# Redesigning a minibinder against a MaoC-like domain-containing protein

Target sequence: MTTTSNIPAGPWAATIRGKPVPGAVAERTRRTSMQDVEMFAAMTGDRNPLHFDADLAAATPFGGLIVQGGVTSGLLNAVVAEDLPGPGTVFLGVEWRFVKAVRVGEEITARVEVTSVRDDKPICTLETSVRDASGAPCLTGKATTYTVPLRRADLQDISRESPPRPKDPGARTG

Starting binder: MSEEDEEDAGGFTKDEREMIIAAFEQQMGSTFAMMQRSRGNPKAMRLLRQQFRQLAIFFRVFLKQ

Every structure here is computed, and every gain, loss or tie in binding is an estimate rather than a measurement.

## Round 1: K43P

The replacement is K to P at position 43, in the binder's second helix, where the lysine only grazes the target's Q35. In silico, affinity falls far below that of the starting design, which remains the parent sequence.

The variant yields no reliable model of the complex. So faint a contact hardly explains the drop; proline, which lacks a backbone NH, may instead disturb the local structure.

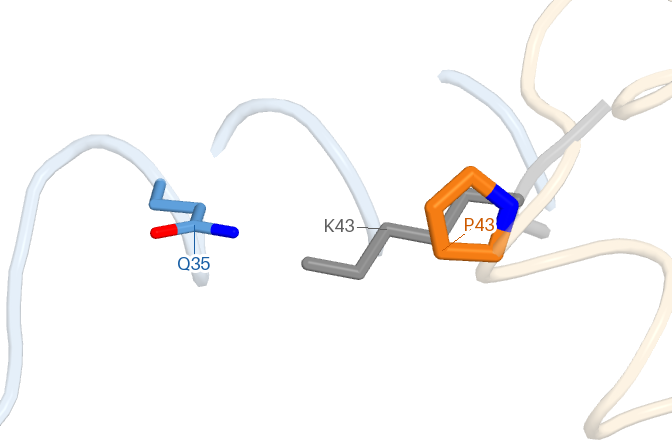
K43P overlaid on the parent's pose near target Q35, with the old side chain in gray, the new one in orange and target residues in blue. Each close-up shows one of several predicted models, with close polar atoms joined by dashes; the text counts only contacts that most of the models share.

## Round 2: R37L, A44H and V61K

This round changes R to L at position 37, A to H at 44 and V to K at 61. In the first helix, R37 rests on target M43 and T44 and hydrogen-bonds to the T44 backbone. In the second, A44 brushes target M39, while V61 sits against target V148 and P149.

With these replacements, the complex is predicted to form far less readily, and its geometry is uncertain. Putting a charge against nonpolar residues could be costly, but the three effects cannot be separated.

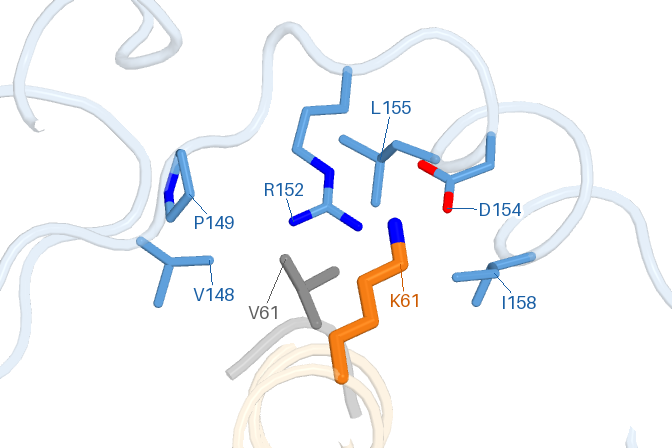
V61K overlaid on the parent's pose, with target V148, P149 and D154 nearby.

## Round 3: M34Y, R60E and F62L

Next come M to Y at position 34, R to E at 60 and F to L at 62. The binder's M34 leans on target M43, R60 lies near the similarly charged target R172, and F62 meets target Y146.

Swapped into the parent sequence, the trio severely impairs predicted binding, leaving no dependable pose. Any relief of charge repulsion may be outweighed by reshaping two hydrophobic contacts.

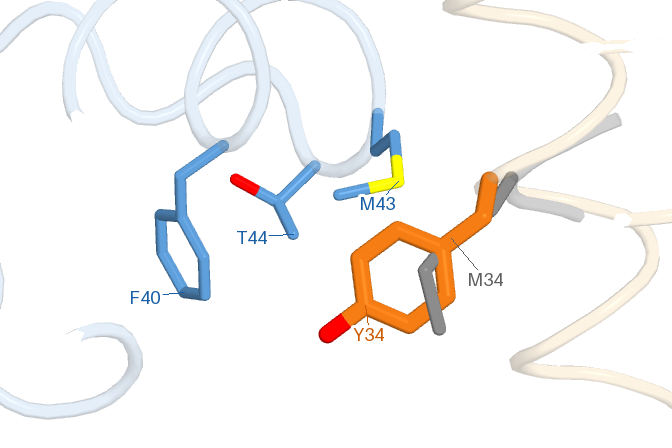
M34Y overlaid on the parent's pose beside target F40, M43 and T44.

## Round 4: E16K, R53L and F58L

The replacements are E to K at position 16, R to L at 53 and F to L at 58. E16 forms a salt bridge with target R118, though it also sits near target D120. R53 has no lasting partner, and F58 lies against target G88, V148 and L150.

Once these are introduced, the binder is expected to be much weaker, and it cannot be placed with confidence. Lysine cannot keep the salt bridge to an arginine, which is one possible cause among the three.

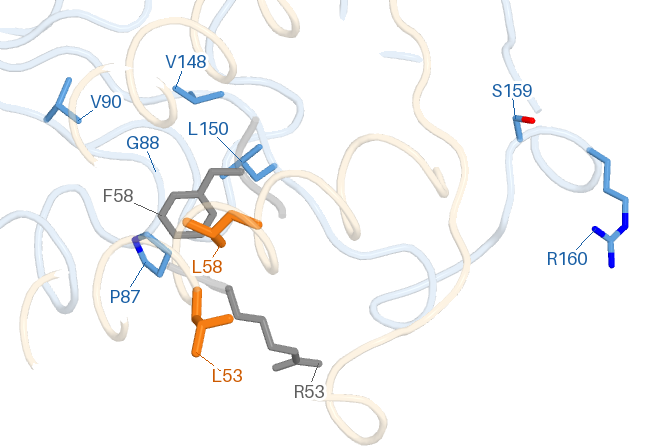
F58L and R53L with target residues including G88, V148, L150 and R160.

## Round 5: R37F

R to F at position 37 replaces the arginine that touches target M43 and T44 and bonds to the T44 backbone. The prediction: a worse binder.

The pose shifts, and F37 settles against target T44 and G45. Its ring cannot donate a hydrogen bond, which may make it a poor partner for the exposed backbone here.

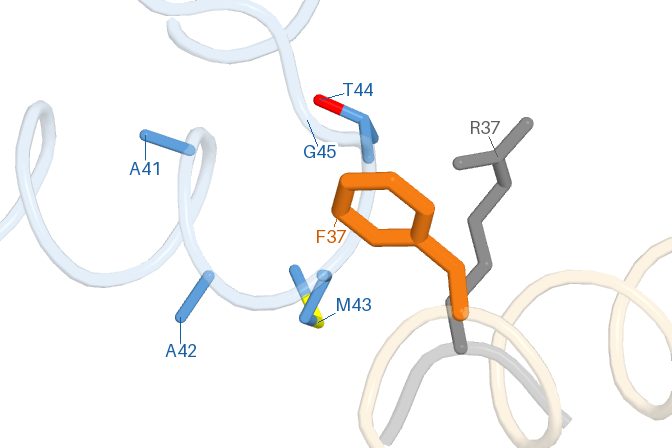
R37F alongside target residues A41 through G45.

## Round 6: S38W

S to W at position 38 changes a small residue in the first helix that just reaches target A42 and M43. The variant's computed affinity declines steeply relative to the parent sequence.

No trustworthy pose emerges. The likely problem is space, since tryptophan is the largest side chain and even serine already reaches the target.

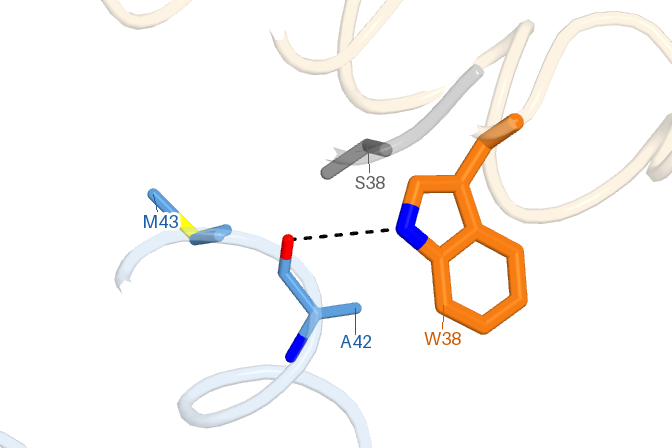
S38W next to target A42 and M43.

## Round 7: I57M

I to M at position 57 alters a second-helix residue that nestles against target I158 and S159. With methionine there, the complex is expected to form less readily.

M57 gives up both partners and touches target L150 instead. A long, flexible chain apparently suits this spot less well than a compact, branched one.

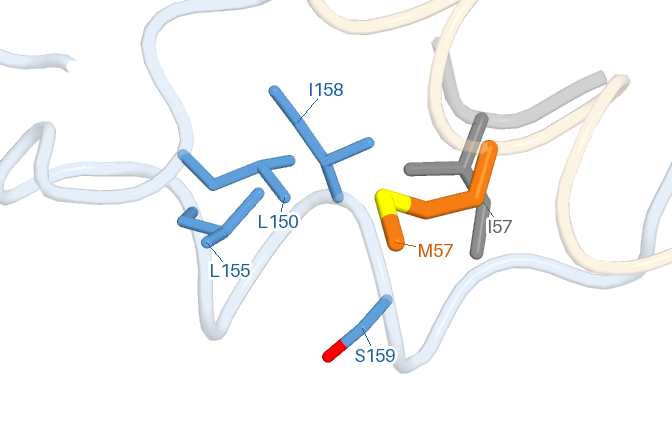
I57M among target L150, L155, I158 and S159.

## Round 8: R37N

R to N at position 37 again replaces the arginine lying on target M43 and T44. The change leaves modelled binding about where it was, and the parent sequence is kept.

N37 hydrogen-bonds to the backbone of target M43. The pose shifts, bringing binder R53 against target E161 and binder V61 against target D154. Comparison with phenylalanine suggests that a hydrogen-bond donor is useful at 37 in this parent, while a positive charge is optional.

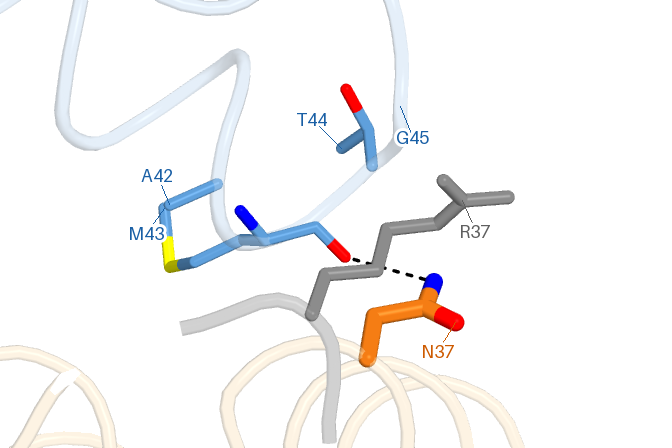
R37N beside target A42, M43, T44 and G45.

## Round 9: F32R

F to R at position 32 affects a first-helix residue with no consistent contact to the target. With the arginine in place, the binder is predicted to be weaker.

The model offers no reliable pose, and the contacts do not explain the decline. Perhaps the phenylalanine supports the binder's own fold.

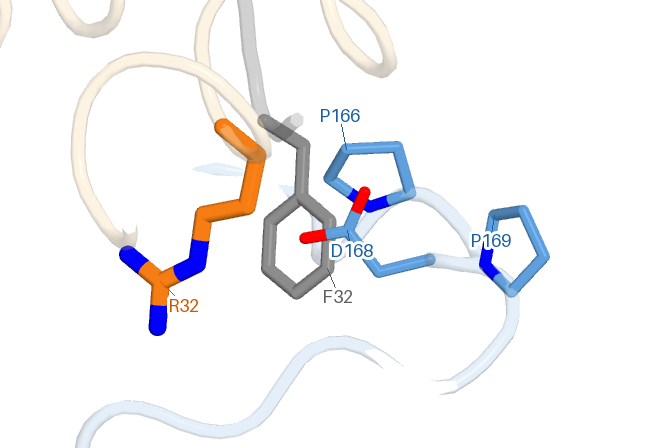
F32R with target P166, D168 and P169.

## Round 10: L47Y

L to Y at position 47 changes a second-helix residue that does not regularly reach the target. The computed result: a better binder, which becomes the parent sequence.

Y47 lies against target M39 and M43, and the pose shifts. Farther along the helix, R53 hydrogen-bonds to the backbone of target D157, Q54 meets target I158, and I57 meets target D157. Methionine packs well on aromatic rings, so tyrosine's longer reach plausibly helps, as may the repositioned helix.

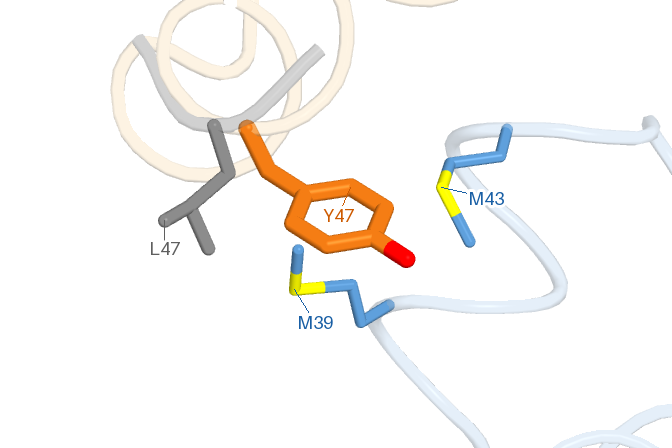
L47Y with target M39 and M43.

## Round 11: Q65L

Q to L at position 65 replaces the binder's last residue, which rests on target P149. In silico, affinity declines relative to the parent sequence.

L65 keeps that contact, and the changes occur elsewhere. Binder M19 gains target L92, and V61 gains target L155 and I158. However, F24 loses target Y146, Q54 loses target I158, and R53 loses its bond to the target's D157 backbone. Those losses may outweigh the gains.

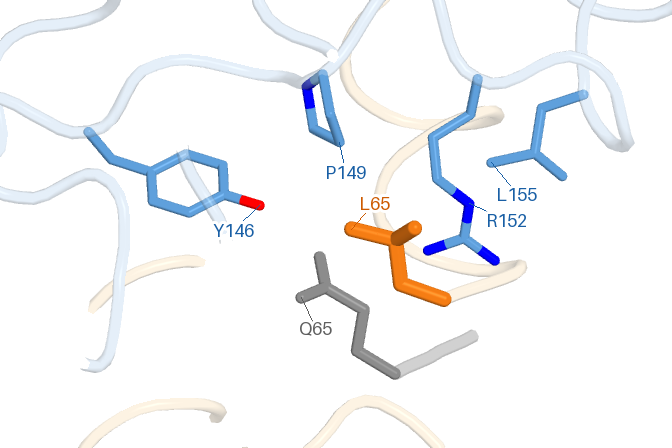
Q65L near target Y146, P149, R152 and L155.

## Round 12: Q54R

Q to R at position 54 lengthens and charges a side chain that touches target I158. The complex is predicted to form about as readily as before, so the parent sequence stands.

R54 stays on I158 and adds a salt bridge to target E82, while binder V61 loses target D154. Charged groups must shed water to pair up, which may cancel the benefit.

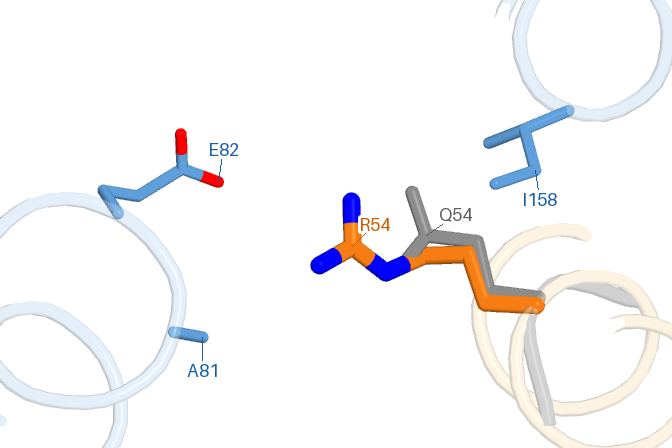
Q54R with target A81, E82 and I158.

## Round 13: Y47M, F58D and Q65L

This round combines Y to M at position 47, F to D at 58 and Q to L at 65. Y47 covers target M39 and M43, F58 contacts target G88, V148, L150 and I158, and Q65 touches target P149.

Together they sharply reduce predicted binding, and no convincing pose remains. Aspartate seems ill suited to such a nonpolar pocket, but the variant also drops the helpful tyrosine and includes a replacement that already fared worse alone.

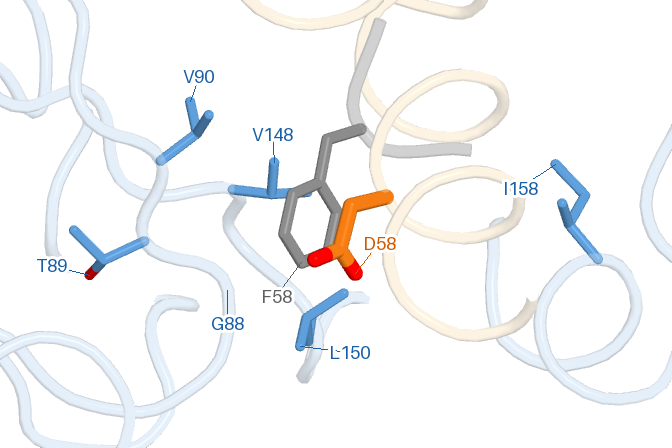
F58D among target residues including G88, V148, L150 and I158.

## Round 14: S38A

S to A at position 38 removes a hydroxyl that, in the current parent sequence, hydrogen-bonds to the backbone of target A42. With alanine there, the binder is modelled as tighter, and the replacement is carried forward.

A38 only skims A42, and binder V61 loses target D154, so the contacts do not account for the gain. Alanine may stabilize the helix while staying small enough for a site that tolerated tryptophan so poorly.

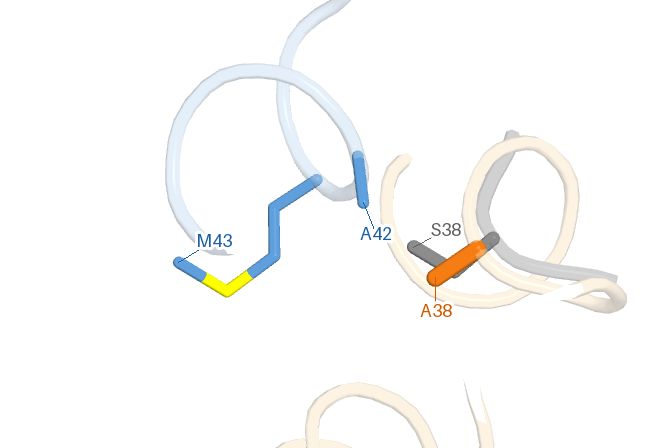
S38A next to target A42 and M43.

## Round 15: A44L

A to L at position 44 enlarges a second-helix residue that lightly touches target M39, A42 and M43. The expected outcome: a worse binder.

L44 presses on all three, and binder R60 gains a salt bridge to target D154. But binder N41 loses target A42, and Y47 loses target M43. The leucine seems to crowd out its neighbors' contacts.

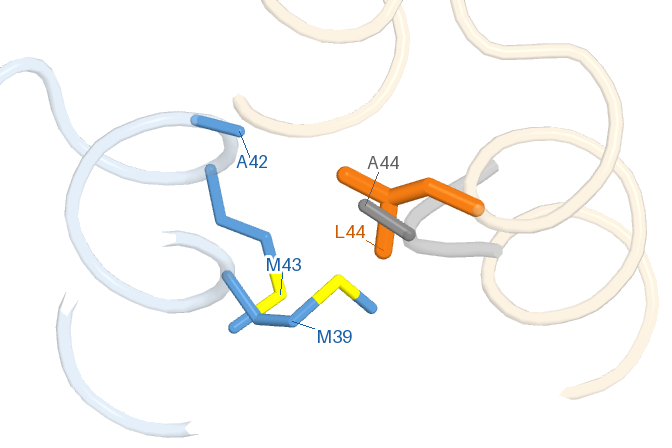
A44L with target M39, A42 and M43.

## Round 16: I57A, V61N and Q65R

The replacements are I to A at position 57, V to N at 61 and Q to R at 65. I57 sits against target D157 and I158, while V61 and Q65 both touch target P149.

Computed affinity drops far below the parent sequence's, with no credible pose. Shrinking one hydrophobic side chain and making another polar may undermine this end of the interface, though no single replacement can be blamed.

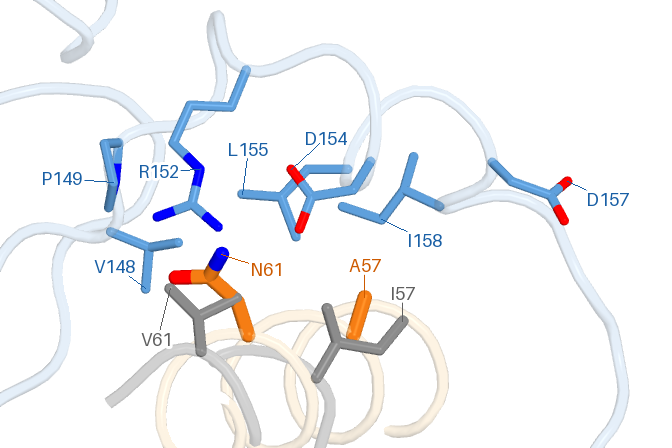
V61N and I57A near target residues including P149, D157 and I158.

## Round 17: N41H, I57V and F58P

Here the changes are N to H at position 41, I to V at 57 and F to P at 58. N41, in the loop between the binder's helices, touches target A42. I57 meets target D157 and I158, and F58 meets target G88, V148 and L150.

The complex is predicted to form more readily, and all three are kept. H41 stays on A42, while V57 adds target D154 and P58 adds target I158 to their predecessors' contacts. Binder L55 gains target V90, V61 trades target P149 for L150, and I20 loses target L92.

Smaller nonpolar residues may let the helix sit closer. Proline usually strains a helix, though, and the credit cannot be divided among the three.

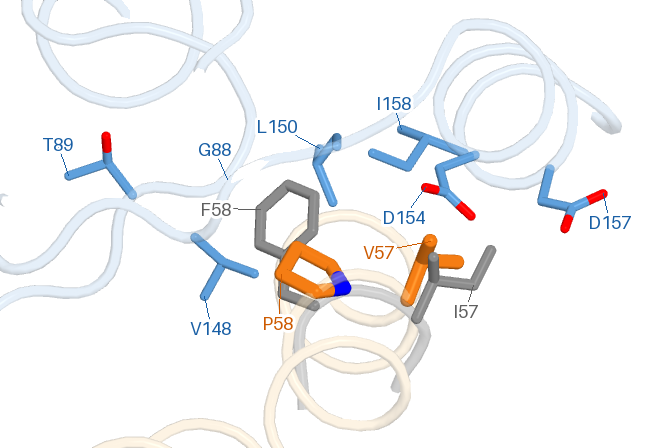
F58P and V57's replacement of isoleucine, with target residues including G88, V148, L150, D154 and I158.

## What this target wants from a binder

The best design carries S38A, N41H, L47Y, I57V and F58P. It has a confidently modelled interface and is predicted to bind far better than the starting design.

Final sequence: MSEEDEEDAGGFTKDEREMIIAAFEQQMGSTFAMMQRARGHPKAMRYLRQQFRQLAVPFRVFLKQ

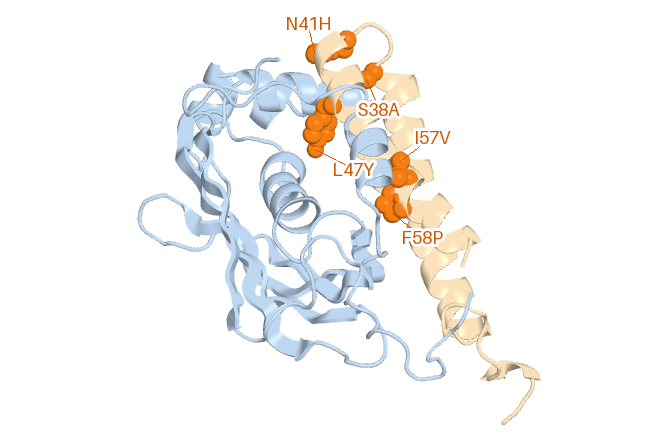
The final complex, with the target in pale blue, the binder in pale orange and side chains that differ from the start as orange spheres.

Around the target's M39, A42 and M43, the predictions favor tyrosine at binder position 47, supported by M34 and L48, with alanines at 38 and 44. Position 37 appears to suit a hydrogen-bond donor such as arginine or asparagine.

Against the target's V148, L150 and I158, they favor compact nonpolar side chains: V57, P58 and V61, with the first two tested only as part of a combination. Nearby, polar R53 and Q54 pair with target E161 and E82.

The remaining anchors persist from start to finish, although none was tested alone. Binder F12, I20 and F62 surround target Y146, and F24 covers target V90. E16 pairs with target R118, the G11 backbone bonds to target K121, and Q27 bonds to the target's F91 backbone.

The predictions argue against bulk at 38 or 44, proline at 43, phenylalanine at 37, arginine at 32, methionine at 57 and leucine at 65. Charged or polar residues at 58 and 61 also look risky, though that evidence comes only from combined replacements.